The target is a bacterial protein containing a PaaX-like central Cas2-like domain: MTKKHSALTQVLLALIPYSRQNLLLSFSPNKFFNELEKTSGCRTETLKAAYKRGEHRGLIDKKAKAPKLTKLGFRKVLPFVATRLSGQVTLMVIFDVPEKHSGKRQQLRRLLKDWEFRQVQKSVWSTNLDYRQELVEVISELELGGFVEIYESARLFPTS

The starting design is a 90-residue minibinder: PSDEEFILFLLEELVDAAERSLSGEGSPRYERIAAKNYIRGVLELGAPDADELEALMESVASSGSDELRRRLERVARRLARAARRRVRRQ

Predicted complex (target, then binder):
């Protein structure tokens, strides 16, 4: 049994193309929300409101023929689709961000929490999931490239 | 929509995903997921020559080559044109 997710999260997950069910619903918005109600347990009214919020927040691409996630929308649901790095490899993020950039440092920390990184130390975070490309993109967008290092590593100790 | 209309829709979406991947617009991982899923849908619906798309997508996934992505786009456009003709004959 999975944790209950918010209506917005359920909508964003449904826009990861394509499951067979998902694709059939892209031609009929009412069918889309009815099918999502069945799988999510959220009422169609709530899901429709969440969809509109997703569009307003720039998480859902309003211009596409088919409903699609924007880059920001995809980042919100990335933990559900990120694949595991090869068995021994971990991704480590190490940063030393000056106080004058403290707002951006907090944005980075929030992202690492949202992406379910394990905090090893205050400024050292790790994961077994493949966020390599998206993490570099975010660090670049925050203009923190001089203060953040990313490593692929294998933990030698403890062994489990 | 008929199966042919659905196939056409999937192929047109695949072309768009390939174009966004080549332009660097959007999330590369999202566009790859989309492309794989559109090709799976086309295969499930029995579209002619869809196995060529699957083989190309596997090669793109393993290498990341822009040349293979461009070839994938070209094949997808060709198949979309063929599908469009079949829809018009209905």
């Amino acid at each position: 049994m999975t944790k209950k997710h918010s209506a917005l999260t359920q909508v964003l997950l449904a826009l990861i193309p394509y499951s067979r069910q998902n694709l059939l619903l892209s031609f009929s918005p009412n069918k889309f929300f009815n099918e999502l109600e069945k799988t999510s347990g959220c009422r169609t009214e709530t899901l429709k409101a969440a969809y509109k919020r997703g569009e307003h927040r720039g998480l859902i691409d309003k211009k596409a023929k088919a409903p699609k996630l924007t880059k920001l929308g995809f980042r919100k649901v990335l933990p559900f689709v990120a694949t595991r790095l090869s068995g021994q490899v971990t991704l480590m993020v190490i940063f030393d961000v000056p106080e004058k950039h403290s707002g951006k440092r907090q944005q980075l920390r929030r992202l690492l929490k949202d992406w379910e990184f394990r905090q090893v130390q205050k400024s050292v975070w790790s994961t077994n999931l493949d966020y390599r490309q998206e993490l570099v993109e975010v660090i670049s967008e925050l203009e923190l490239g001089g203060f953040v290092e990313i490593y692929e590593s294998a933990r030698l100790f403890p062994t489990s | 929509p008929s199966d042919e209309e659905f196939i056409l829709f999937l192929l047109e979406e695949l072309v768009d995903a390939a174009e966004r991947s080549l332009s660097g617009e959007g999330s590369p991982r999202y566009e790859r997921i989309a492309a794989k899923n559109y090709i799976r849908g086309v295969l499930e619906l029995g579209a002619p020559d869809a196995d060529e798309l699957e083989a190309l997508m596997e090669s793109v996934a393993s290498s990341g080559s822009d040349e293979l992505r461009r070839r994938l786009e070209r094949v997808a456009r060709r198949l979309a044109r063929a599908a469009r003709r079949r829809v018009r004959r209905q």

The binder's first helix lies against the target's Leu23, Phe27, Lys65 and Lys68. Its second covers the target's Pro17–Tyr18 loop and Phe74. All structures and outcomes here come from computer predictions rather than measurements. Every mutation is in the binder and is made on the current lead, initially the starting design.

Does L10V, at a first-helix leucine that only grazes target Leu23, strengthen or weaken the complex? It is predicted to weaken it greatly, leaving no reliable binding pose. So light a contact hardly explains this, though valine's poorer fit in helices may contribute.

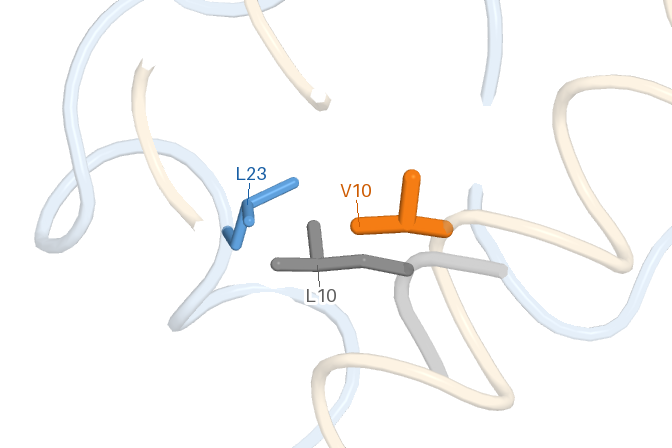
L10V beside target Leu23, with the old side chain gray, the new one orange and the target blue. The close-ups each come from a single predicted structure, whose polar contacts are dashed; only those that persist from model to model count as bonds in the text.

Does Y38F, where the second helix rests on target Pro17 and Tyr18, make the binder stick better? No, predicted binding is far worse, and the binder has no settled placement. Only a hydroxyl is removed, which suggests that it matters, although the starting contacts don't show why.

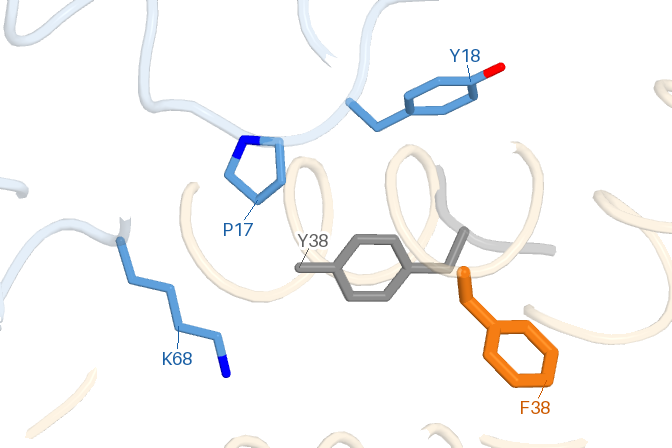
Y38F overlaid on the earlier pose, with target Pro17, Tyr18 and Lys68.

What's the likely effect of L8D, at a first-helix leucine with no consistent target contact? Likely a loss in binding, with no convincing complex. The cause may be internal, since aspartate is charged and a much poorer helix former than leucine.

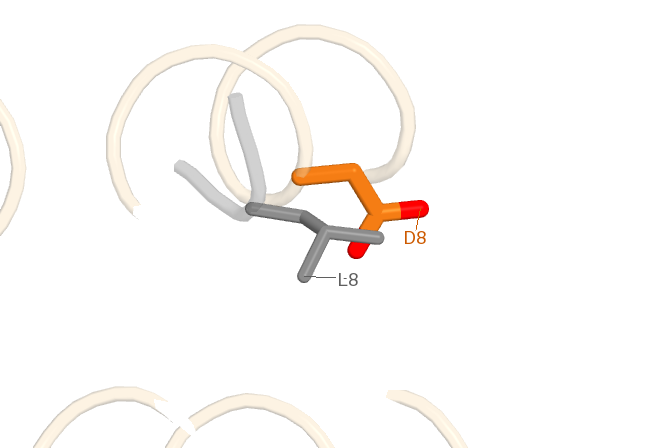
L8D, with no target residue close enough to draw.

Would A34V, N37K and Y38F together mature affinity? All three original residues touch target Pro17. Binder Asn37 also hydrogen-bonds to its backbone and, like Tyr38, touches target Tyr18. Predicted affinity erodes sharply, and the pose becomes uncertain. Y38F was damaging alone and may account for this, so the other two mutations cannot be judged.

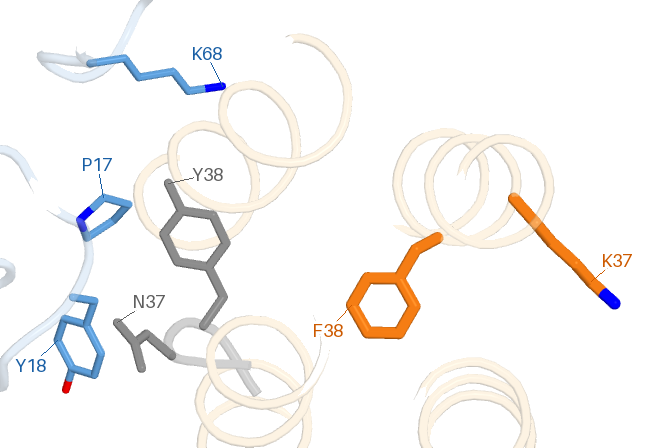
N37K and Y38F overlaid on the earlier pose, with target Pro17, Tyr18 and Lys68.

Does a design with F6I, R29V and N37W gain or lose affinity? Binder Phe6 lies against target Leu23 and Phe27, while binder Asn37 holds the Pro17 loop. Binder Arg29 touches target Phe74 and Leu78, bonds to the Asp130 backbone and pairs with Glu134.

Neither: predicted affinity is about the same, and the current lead stays. Binder Ile6 loses steady contact, but Val29 meets target Phe74, Gln133 and Glu134. Binder Trp37 keeps the loop contacts and adds target Leu23, and binder Ser27 gains a hydrogen bond to target Glu134. Gains may be offsetting losses.

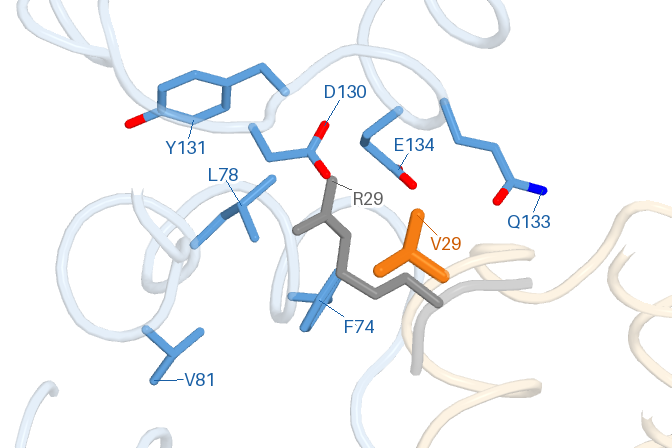
R29V among target residues including Phe74, Leu78, Asp130, Gln133 and Glu134.

How does binding fare with F9I, E13M and N37T? Binder Phe9 touches target Leu23, Phe27 and Ala66, Glu13 forms a salt bridge with target Lys68, and Asn37 bonds to target Pro17. Predicted binding improves, and this design becomes the current lead.

Binder Ile9 keeps only target Phe27, while Met13 trades the salt bridge for packing against target Lys65 and Ala66. Binder Thr37 retains the backbone bond and touches target Ser19. Elsewhere, binder Arg20 gains bonds to target Asp61 and the Leu69 backbone, though binder Pro1 and Tyr38 lose target Phe27 and Pro17, respectively. The first helix may sit better, but no single mutation can take the credit.

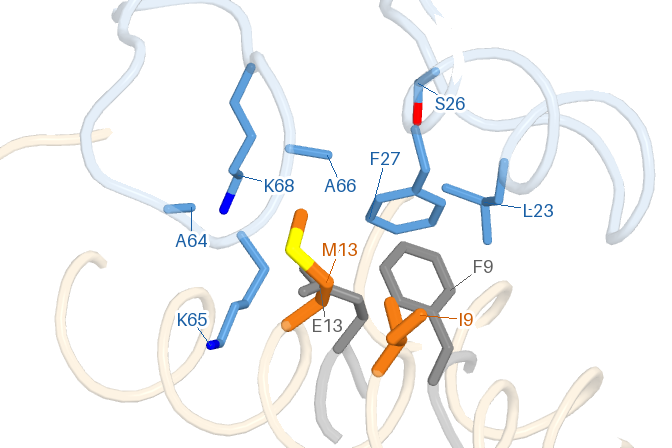
E13M and F9I with target Leu23, Phe27, Lys65, Ala66 and Lys68.

Does D16W, at a first-helix aspartate paired with target Lys68, strengthen or weaken the complex? The modelled complex is much weaker, with no dependable pose. A small acid probably suits this lysine-bearing loop better than a bulky, neutral ring.

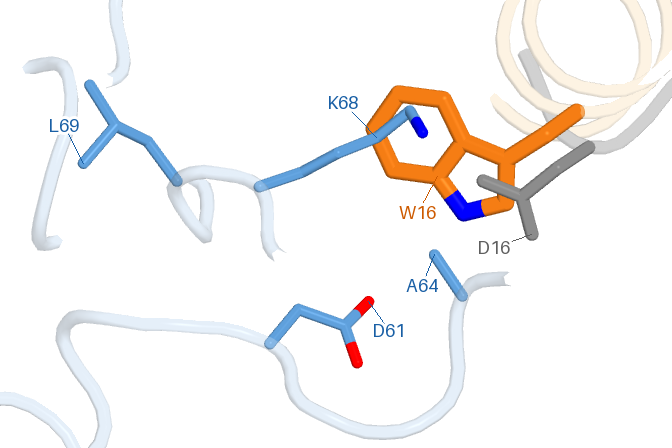
D16W with target Asp61, Ala64, Lys68 and Leu69.

Does S27W, at a loop serine lying against target Lys71 and Phe74, make the binder stick better? No, binding is expected to be far worse, and no clear docking emerges. There may be too little room for tryptophan where this loop meets the target helix.

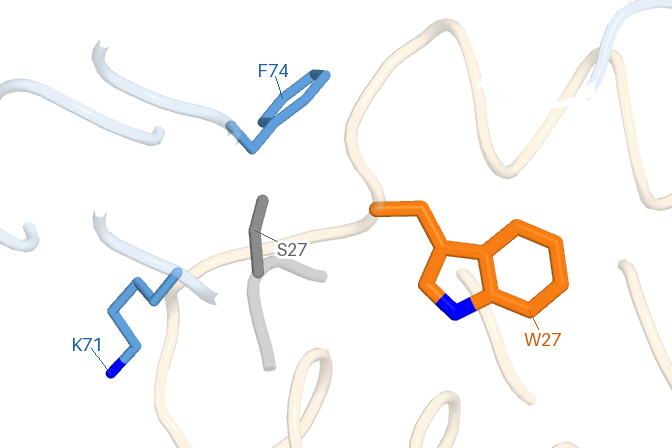
S27W overlaid on the earlier pose, with target Lys71 and Phe74.

What's the likely effect of I9V, at the first-helix isoleucine touching target Phe27? Likely a gain in binding, and the mutation joins the current lead. Valine keeps that contact. Binder Pro1 regains target Phe27, Leu10 engages target Leu23, and Tyr38 returns to target Pro17, while binder Ser27 and Ala34 lose target Lys71 and Pro17, respectively. Removing one carbon plausibly lets the neighbours settle closer.

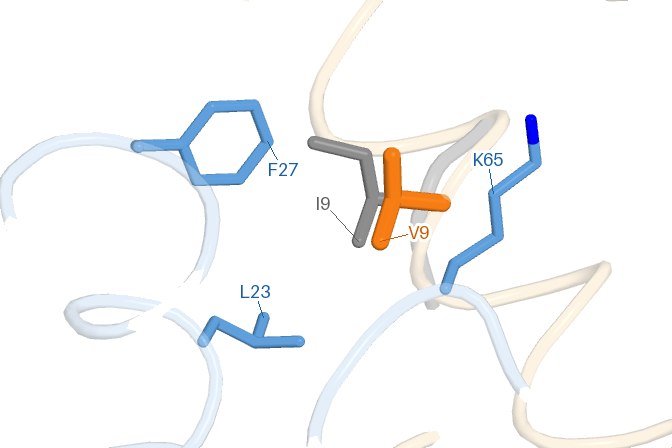
I9V with target Leu23, Phe27 and Lys65.

Would S27Q, Y30M and I33L count as affinity-maturing? Binder Ser27 touches target Phe74, and Ile33 covers target Ile16, Pro17 and Tyr18. Binder Tyr30 nestles among target Ile16, Pro17, Lys68, Leu69 and Phe74, hydrogen-bonding to the Leu15 and Leu69 backbones.

No, computed affinity falls steeply, without a trustworthy pose. Methionine cannot reproduce tyrosine's ring or hydroxyl, making Y30M a reasonable suspect, but this design doesn't isolate it.

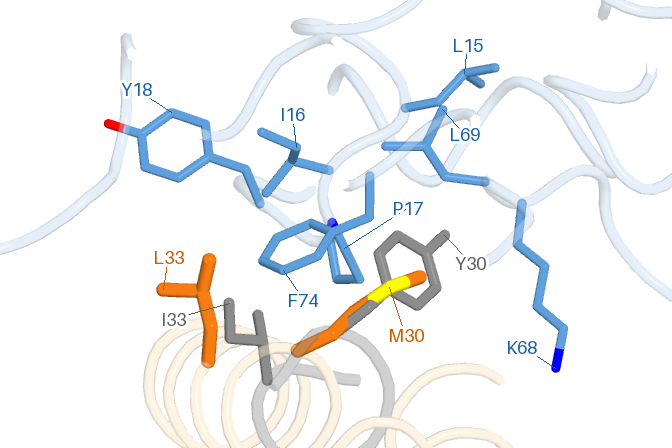
Y30M and I33L with target Leu15, Ile16, Pro17, Tyr18, Leu69 and Phe74.

Does L72Y, at a fourth-helix leucine with no lasting target contact, gain or lose affinity? It is predicted to lose a great deal. The tyrosine also stays off the target. Binder Ala34 regains target Pro17, but binder Leu10 and Ile33 lose target Arg20 and Ile16, respectively, and binder Tyr38 loses a hydrogen bond to target Asn22. The larger ring may disturb the binder's own packing and shift its binding helices.

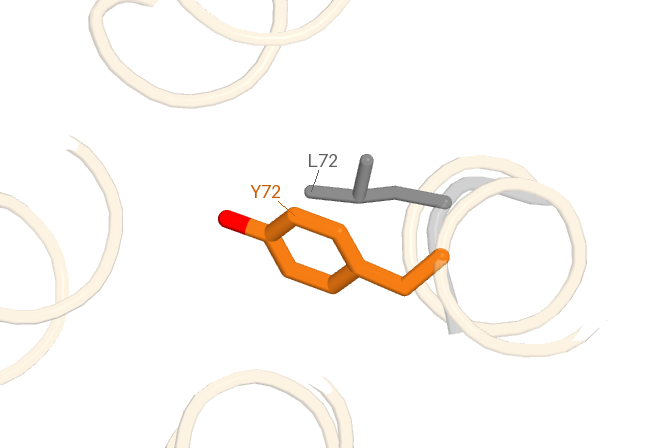
L72Y, with no target residue near enough to show.

What is the binding outcome of R20Q, S27L and G41W? Binder Arg20 pairs with target Asp61, bonds to the Leu69 backbone and lies against Lys68 despite their like charges. Binder Ser27 touches target Phe74, and Gly41 just brushes the target's own Arg20.

Predicted binding is severely impaired, and the binder cannot be placed with confidence. The lost salt bridge or the added bulk could be responsible, and their effects cannot be separated.

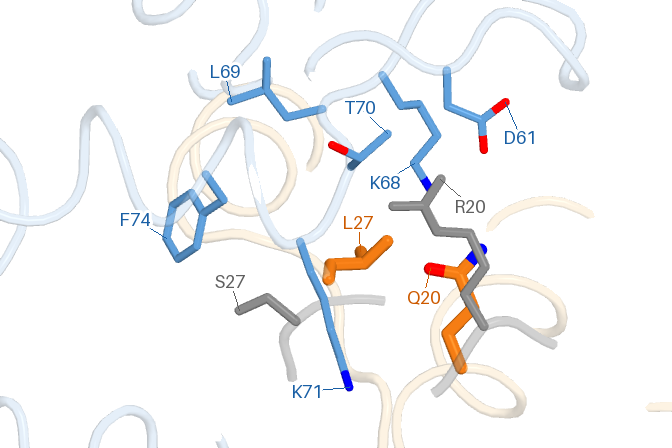
R20Q and S27L overlaid on the earlier pose, with target Asp61, Lys68, Leu69 and Phe74.

Does S21L, at a first-helix serine with no stable target contact, strengthen or weaken the complex? It weakens the predicted complex greatly. Leucine finds no steady partner either, and binder Leu10, Asp16 and Arg20 lose contacts with target Arg20, Ala64 and the Leu69 backbone, respectively. The extra bulk may nudge the whole helix out of position.

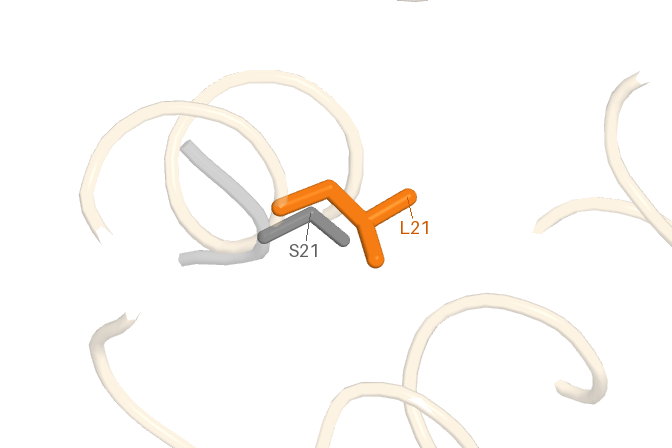
S21L, with no target residue within drawing range.

Does Y38L make the binder stick better, given that this tyrosine now touches target Pro17 and Arg20 and hydrogen-bonds to Asn22? No, modelled binding is far worse, with no credible pose. Together with Y38F, this suggests that a hydrophobic side chain is not enough here without the hydroxyl.

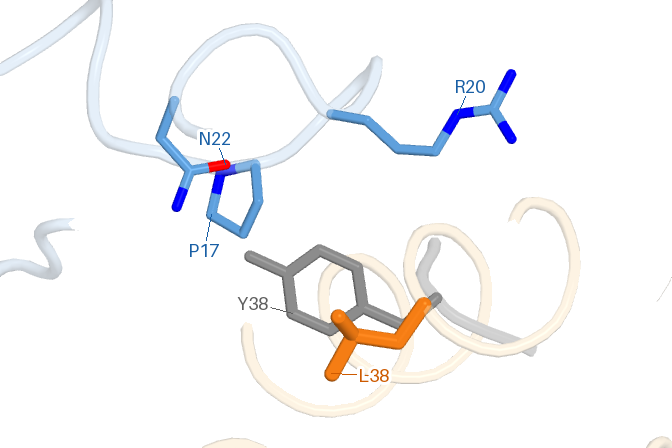
Y38L overlaid on the earlier pose, with target Pro17, Arg20 and Asn22.

What's the likely effect of G24W, at a loop glycine whose backbone hydrogen-bonds to target Lys71? Likely a large loss in binding, with the docking left unresolved. Glycine may allow a turn that tryptophan cannot easily adopt or fit into.

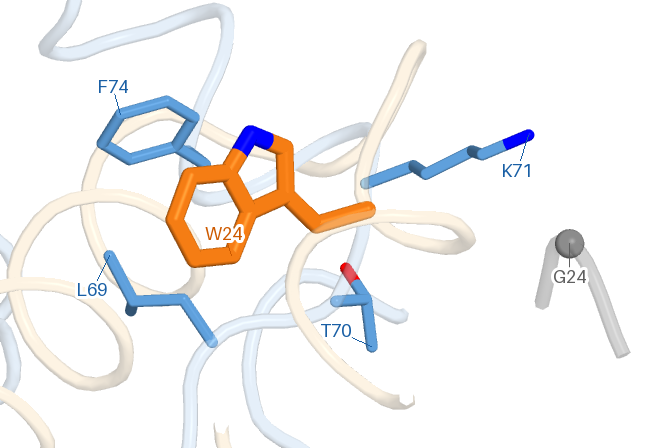
G24W overlaid on the earlier pose, with target Leu69, Thr70, Lys71 and Phe74.

The best design overall carries F9V, E13M and N37T, and is predicted to bind far better than the start: PSDEEFILVLLEMLVDAAERSLSGEGSPRYERIAAKTYIRGVLELGAPDADELEALMESVASSGSDELRRRLERVARRLARAARRRVRRQ

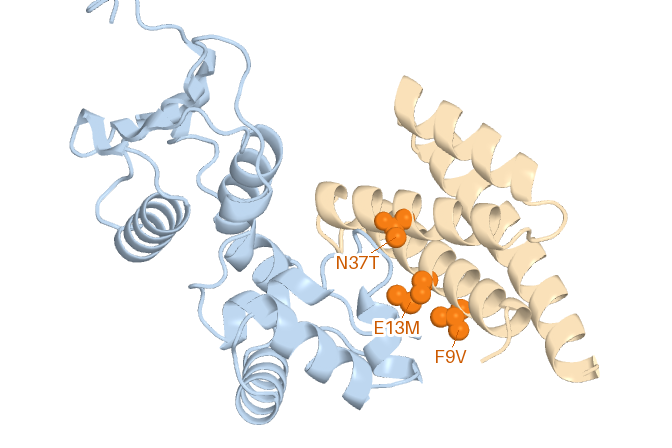
The final complex, with the target pale blue, the binder pale orange and the side chains changed by F9V, E13M and N37T as orange spheres.

For this target, the predictions favor a first helix with compact Val9 against target Phe27, Leu10 against target Leu23, and flexible Met13 along the target's Ala64–Lys68 loop. Charge pairing continues the interface, with binder Asp16 meeting target Lys68 and binder Arg20 meeting target Asp61.

On the second helix, they favor side chains that both pack and hydrogen-bond around target Pro17, namely binder Tyr30, Thr37 and Tyr38. The evidence is most direct for Tyr38, since binder positions 13, 20, 30 and 37 change only in combinations. Positions 6, 29 and 37 appear to have some latitude.

The predictions argue against removing the binder's Tyr38 hydroxyl, shortening Leu10, or putting tryptophan in place of Asp16, Gly24 or Ser27. They also favor keeping binder Leu8, Ser21 and Leu72, which seem to support the interface without steadily touching the target.